Designing a minibinder for a helical face of a RiboL-PSP-HEPN protein

The target is a RiboL-PSP-HEPN domain-containing protein from Stenotrophomonas, possibly just one domain of it. Its site combines leucine, isoleucine and very small residues with charged and amide side chains. A binder has to cover the nonpolar surface without stranding polar groups that would otherwise be satisfied by water. All structures and effects here come from computation, not experiment.

Target sequence: MKDIDERLEHADERAREFFARFNQQNEYAIPLLQGHLYAEEQLETIVLSVFDHPDCVIDARLNFWTKTKLAMAVVGGDPQLWKAVEKLNSARNELAHGRDAAHLERKIDSLVAAMPLRRVEQLLNAQTRLDRMKISVALICGSLARMADNCQRA

Starting binder sequence: MELPFKIIFLIAFIAGFEDVNLAKKLYRELSSVVKELRKSPDPVDQMFVKIGEDFMAEIYEKIFG

The two are predicted to dock like this:
């Protein structure tokens, strides 16, 4: 007797898994991915600014972590900023791998905590986790954009 | 980008400025965004407005003085 019923149940299970992921909606996803992409573009600009042959560096296809370390080496600056950039990457990676909302939320909270600016402290306390994340991303991206602009002016 | 977060981005960019002419341009953009957001009845938006206005007052002399 063939296992036709078992094959149909297995195929149906595979289809359900695909549609669960395909239709998954995560309020953090778009702003986190877009912020991460923008930050990576600024990091790349900083890194490329010190090389005579930047196309070779582009061809090396450096990952985000490596671009962060190299950019930090180029511009130095506040260790808290660079820690926050690493937390942004960690949160984005958790989004890509994680199925556990609690893990992503903890990564987002770590990202927010890495940028403890007193100017925005009361604002952050009044916000949802999503808006706290967006504020942190905006702070990181604004700082990185300034650094990238400074590197291109030299 | 939503206006409240644009205020945050601009503050972060301007705070460490090295080019005064760019800082003046971005300061004027920040002023425009703050003015537009001030129209909002949402008290959370007014918290962003206050942060923007306080920063503008703090940095004004460094940029224009």
């Amino acid at each position: 007797m063939k296992d036709i019923d078992e094959r149909l149940e297995h195929a149906d299970e595979r289809a359900r898994e695909f549609f669960a992921r395909f239709n998954q909606q995560n309020e953090y996803a778009i702003p986190l991915l877009q912020g991460h992409l923008y930050a990576e573009e600024q990091l790349e600009t900083i890194v490329l600014s010190v090389f005579d042959h930047p196309d070779c560096v582009i061809d090396a296809r450096l990952n985000f972590w490596t671009k962060t370390k190299l950019a930090m080496a180029v511009v130095g600056g506040d260790p808290q900023l660079w820690k926050a950039v690493e937390k942004l990457n960690s949160a984005r990676n958790e989004l890509a791998h994680g199925r556990d909302a609690a893990h992503l939320e903890r990564k987002i909270d770590s990202l927010v905590a890495a940028m403890p600016l007193r100017r925005v402290e009361q604002l952050l306390n009044a916000q949802t986790r999503l808006d706290r994340m967006k504020i942190s991303v905006a702070l990181i991206c604004g700082s990185l954009a300034r650094m990238a602009d400074n590197c291109q002016r030299a | 980008m939503e206006l409240p977060f644009k205020i945050i981005f601009l503050i972060a960019f301007i705070a460490g400025f090295e080019d005064v002419n760019l800082a003046k341009k971005l300061y004027r953009e920040l002023s425009s965004v703050v003015k537009e957001l001030r129209k909002s009845p949402d008290p959370v938006d007014q918290m962003f407005v206050k942060i923007g206005e306080d920063f503008m007052a703090e940095i004004y002399e460094k940029i224009f003085g």

The 65-residue binder meets the target mainly through its first and third helices and the loop after the first helix. Each variant is compared with the parent sequence, meaning the best design up to that point.

E18Y/F55Y ranks far lower than the parent sequence. The binder's loop residue Glu18 hydrogen-bonds to target Asn150, while Phe55, in the third helix, rests against target Arg119. The variant has no reliable placement on the target, so its contacts cannot tell us which tyrosine is responsible.

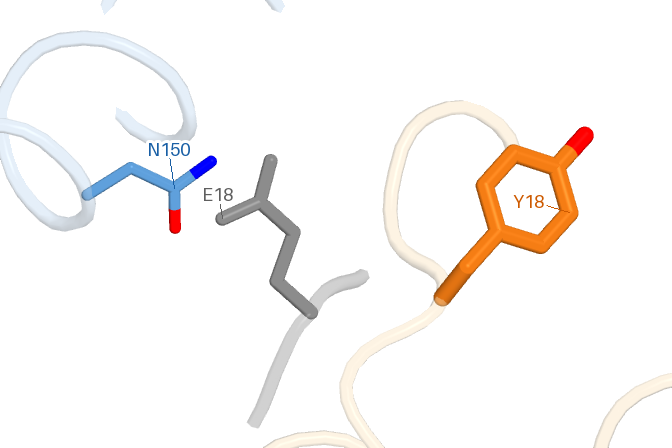
E18Y near target Asn150, overlaid on the earlier design's pose, with the old side chain gray, the new one orange and target residues blue. Throughout, dashed lines are the polar contacts of just the one model drawn; the text counts only contacts that most of the models share.

E18R alone is predicted to weaken binding greatly, again leaving the pose uncertain. It reverses the charge beside target Asn150. Target Arg146 and Arg153 lie along the same stretch, so repulsion is a plausible cause.

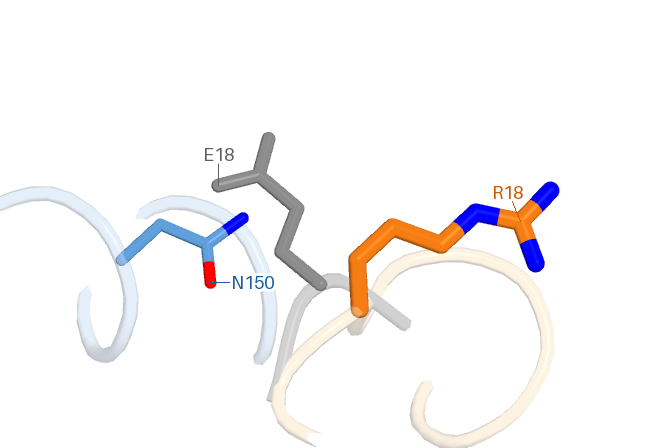
E18R laid onto the earlier design's pose, with target Asn150.

V44N ranks higher and becomes the parent sequence. Val44, in the binder's third helix, only grazes target Gln127, whereas asparagine hydrogen-bonds to it. Binder Phe48 also gains contact with Gln127, although Ile51 loses target Val120. The likely benefit is that a polar target side chain now has an amide partner.

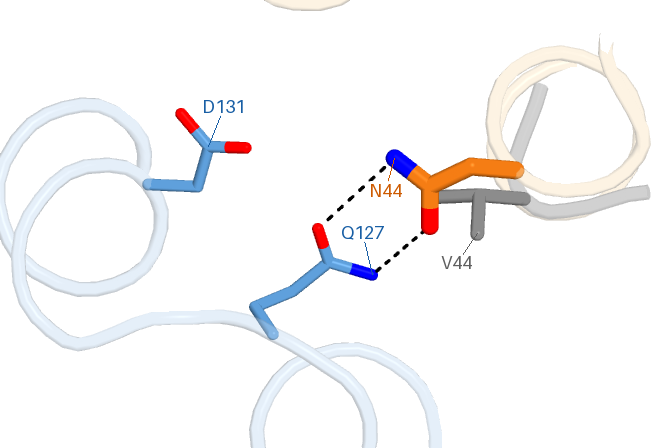
V44N with target Gln127 and Asp131.

With F55I, the predicted effect is negative. Isoleucine still touches target Arg119, but binder Ile51 no longer does. Farther away, binder Phe9 loses target Ala145, and Glu18 loses its hydrogen bond to Asn150. A flat ring probably suits the arginine better than a branched chain, and replacing it may shift the whole binder.

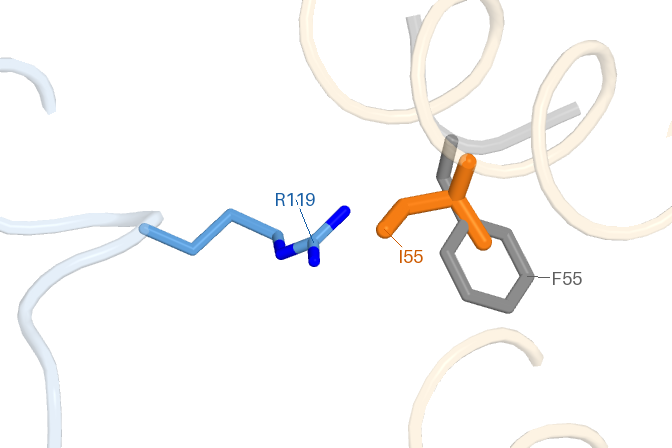
F55I beside target Arg119.

A12L/I51W is expected to be a much weaker binder. In the parent, first-helix Ala12 sits against target Leu139 and Gly142, and third-helix Ile51 against Arg119 and Leu123. Both edits add bulk, so crowding is possible, but no dependable pose emerges to show where.

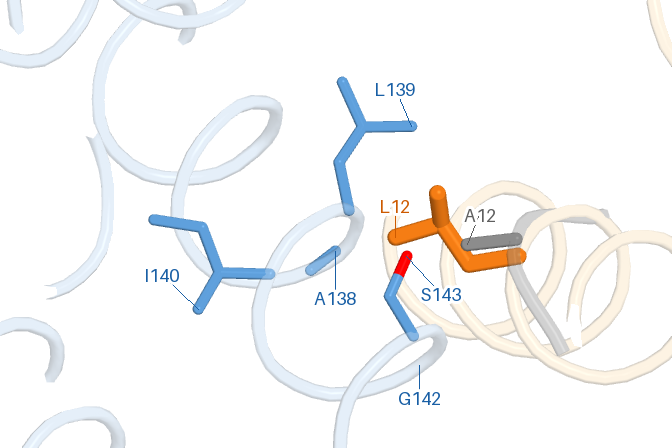
A12L superimposed on the earlier design's pose, among target Ala138, Leu139, Ile140, Gly142 and Ser143.

A12G/F17I ranks about level with the parent and is not kept. Glycine gives up the alanine's contacts with target Leu139 and Gly142 but forms a backbone hydrogen bond to Ser143. In the binder's loop, Ile17 lies against target Arg146, which Phe17 hardly reached. Binder Glu18 meanwhile loses Asn150, among other shifts, and the gains and losses may simply cancel.

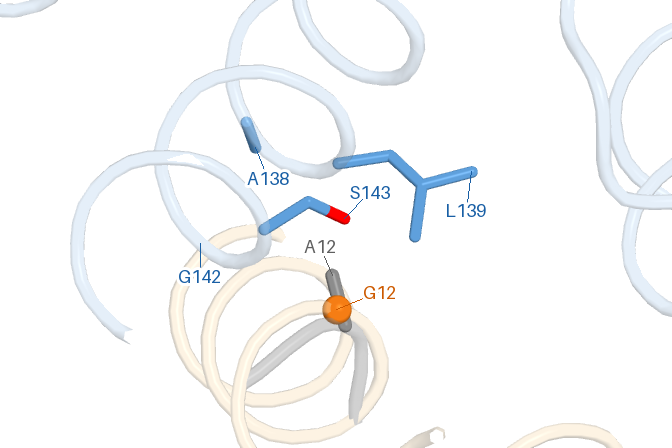
A12G with target Ala138, Leu139, Gly142 and Ser143.

A12L/M47L ranks far worse. Leu12 keeps target Leu139 and Gly142 and even makes a backbone hydrogen bond to Arg146. In the third helix, Leu47 retains target Leu123 but misses Ala126, which methionine reached. These modest changes do not explain so large a drop. Leu12 is common to this variant and A12L/I51W, which suggests limited room there, though it is never tested alone.

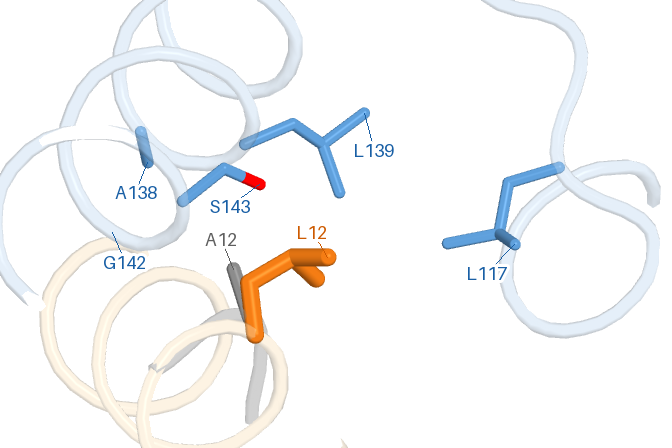
A12L with target Leu117, Ala138, Leu139, Gly142 and Ser143.

For F9I, the predicted effect is strongly negative, and the binder's position becomes uncertain. Phe9, in the first helix, spans target Tyr38, Cys141, Gly142 and Ala145. Small residues like glycine and alanine leave a shallow surface that a ring can cover, and the shorter, branched isoleucine presumably cannot.

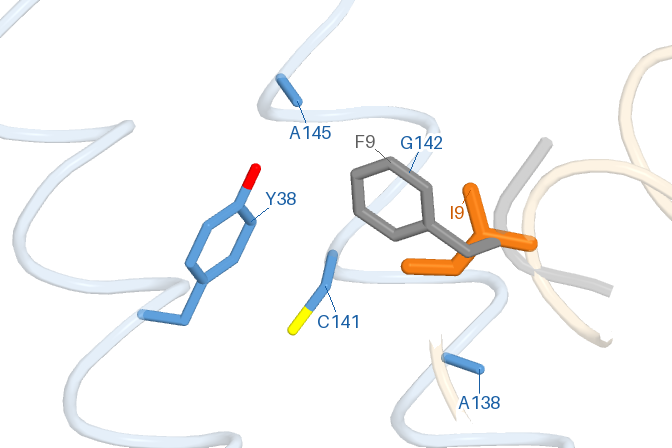
F9I with target Tyr38, Ala138, Cys141, Gly142 and Ala145.

D19Y also ranks much lower. The binder's loop residue Asp19 forms a salt bridge with target Arg153, which a neutral tyrosine cannot reproduce. The variant yields no trustworthy pose, but the lost charge pair and added bulk are both reasonable suspects.

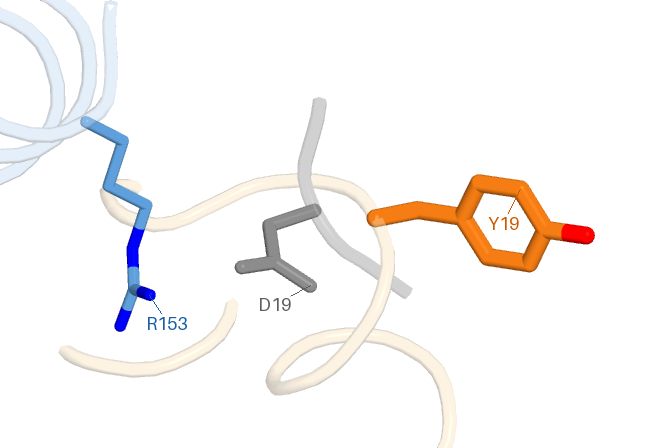
D19Y overlaid on the earlier design's pose, next to target Arg153.

E18R/E58D is predicted to weaken binding. Arg18 touches target Asn150 without the glutamate's hydrogen bond, while Asp58, in the third helix, preserves the salt bridge that Glu58 makes with target Arg119. This fits the earlier cost of E18R, though the contacts do not explain why the pair suffers less.

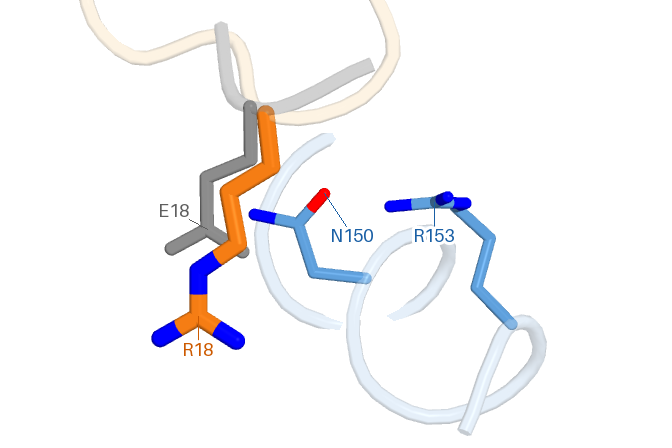
E18R with target Asn150 and Arg153.

F9Y/F13Y is expected to be a stronger binder, and both edits carry forward. Tyr9 keeps the phenylalanine's contacts and adds a hydrogen bond to target Tyr38. One helical turn along, Tyr13 still covers target Ala145, Arg146 and Asp149, now also reaching Gly142 and hydrogen-bonding to Asp149. Each ring gains a hydroxyl with a partner available, so either or both could account for the improvement.

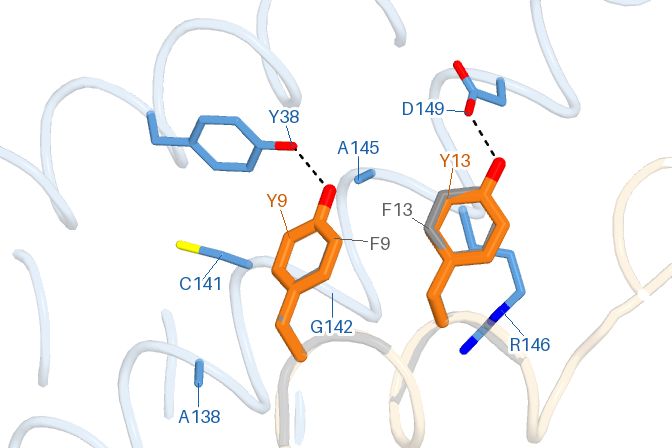
F9Y/F13Y with target Tyr38, Ala138, Cys141, Gly142, Ala145, Arg146 and Asp149.

Y9F/Y13R ranks better still and becomes the parent sequence. Restoring Phe9 gives up the hydrogen bond to target Tyr38. Arg13 lays its long side chain across target Gly142, Ala145 and Arg146 and forms a salt bridge with Asp149. New backbone hydrogen bonds link binder Ala12 and Ala15 to target Arg146, and binder Gly16 to Asn150. Because this variant differs from the earlier V44N design only at position 13, arginine can be credited with outperforming phenylalanine there, probably through the charge pair.

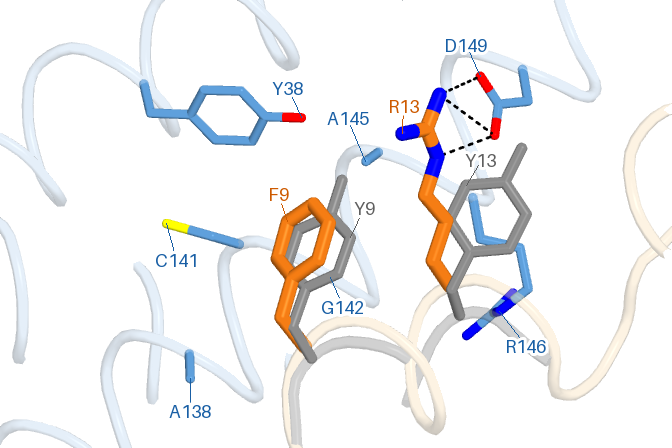
Y9F/Y13R with target Tyr38, Ala138, Cys141, Gly142, Ala145, Arg146 and Asp149.

E2Q/I51S leaves the ranking essentially unchanged, so the parent stays. Near the binder's N terminus, Gln2 replaces a salt bridge to target Lys134 with a hydrogen bond. Ser51 loses target Arg119 and only brushes Leu123, and the backbone bonds from binder Gly16 and Glu18 to Asn150 disappear. The contacts do not explain why this costs so little.

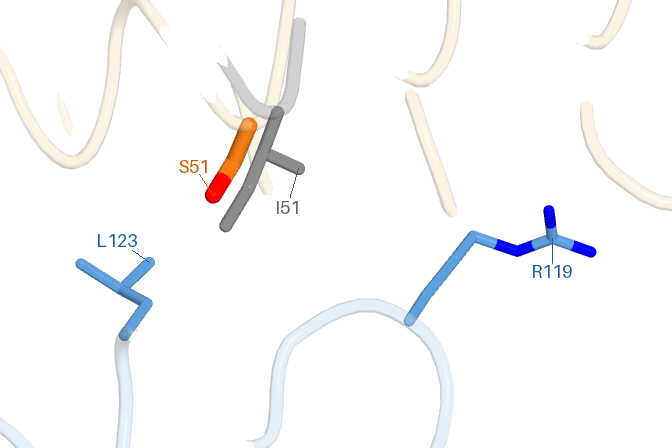
I51S with target Arg119 and Leu123.

F55L/E58Y is expected to be a weaker binder. Leu55 stays against target Arg119, but Tyr58 makes only slight contact in place of the salt bridge, and binder Ile51 loses the arginine too. Removing the ring at position 55 echoes F55I, although the missing charge at 58 could matter as much.

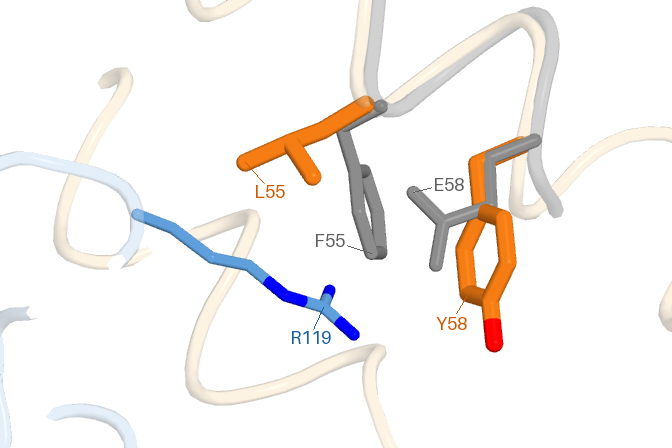
F55L/E58Y beside target Arg119.

For I11A/A12S, the predicted effect is about neutral, and neither edit is kept. First-helix Ile11 scarcely meets target Arg119, and alanine has no consistent contact. Ser12 reproduces the alanine's contacts with target Leu139, Gly142 and Arg146, in keeping with a preference for small residues. Binder Gly16, Ile51 and Phe55 lose contacts with target Asn150, Leu123 and Arg119 respectively, at no evident net cost.

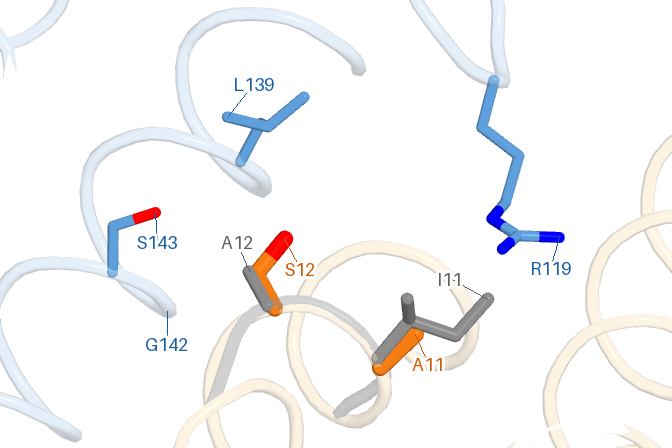
I11A/A12S with target Arg119, Leu139, Gly142 and Ser143.

E2Q/A15G ranks no higher or lower to speak of, and the parent is retained. Gln2 again hydrogen-bonds to target Lys134 instead of pairing charges. Gly15, in the loop, keeps the bond to target Arg146, which runs through the backbone and so should not need the alanine's methyl group.

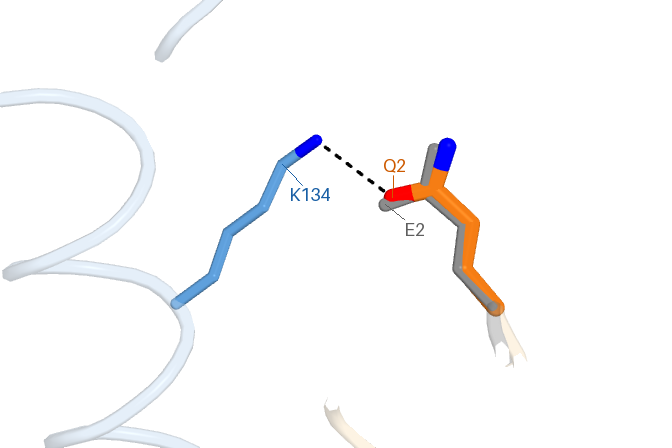
E2Q beside target Lys134.

F5S/L22K is predicted to bind about as well as the parent and is not carried forward. First-helix Phe5 lies across target Asp131, Lys134 and Ile135, whereas serine only skims Lys134 and Ala138. In the second helix, Lys22 keeps the leucine's contact with target Asp149 and adds a salt bridge, while binder Gly16 loses its bond to Asn150. The new charge pair may offset the missing ring, or both edits may matter little.

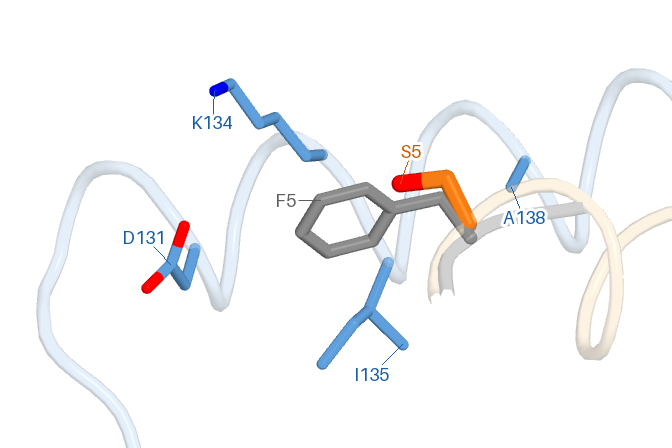
F5S with target Asp131, Lys134, Ile135 and Ala138.

The best design overall is the one reached with Y9F/Y13R, which amounts to F13R/V44N relative to the start. It ranks far better than the starting binder, and its interface is predicted with confidence.

Final binder sequence: MELPFKIIFLIARIAGFEDVNLAKKLYRELSSVVKELRKSPDPNDQMFVKIGEDFMAEIYEKIFG

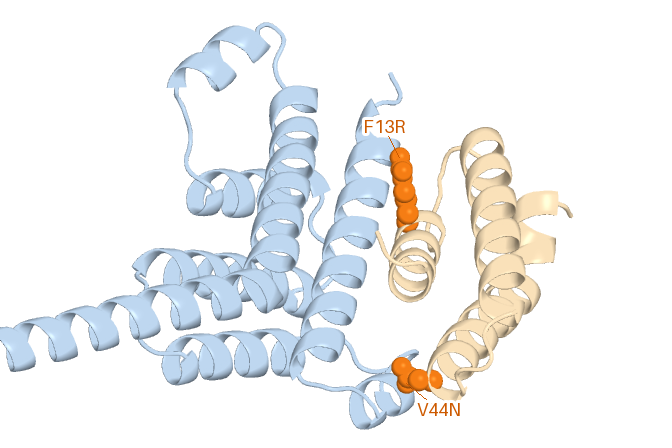
The final complex, with the target pale blue, the binder pale orange and side chains that differ from the start as orange spheres.

For this target, the predictions favor a nonpolar contact surface bordered by well-matched polar groups. The binder's first helix does best with an aromatic ring at position 9 over target Gly142 and Ala145, a small residue at 12, and arginine at 13 to meet target Asp149. The following loop favors acidic residues at 18 and 19, near target Asn150 and Arg153. On the third helix, the favored arrangement is asparagine at 44 for target Gln127, with phenylalanine at 55 and an acid at 58 around target Arg119. Binder Ile8, Met47 and Phe48 cover the hydrophobic surface around target Leu123, Ile135 and Leu139, though their individual contributions are untested.

Positions 2, 5, 11, 15, 17 and 22 look more forgiving, as does shrinking 51, but that evidence comes entirely from paired edits. The predictions argue against isoleucine at 9, an aliphatic side chain at 55, arginine at 18, tyrosine at 19 and, less certainly, extra bulk at 12.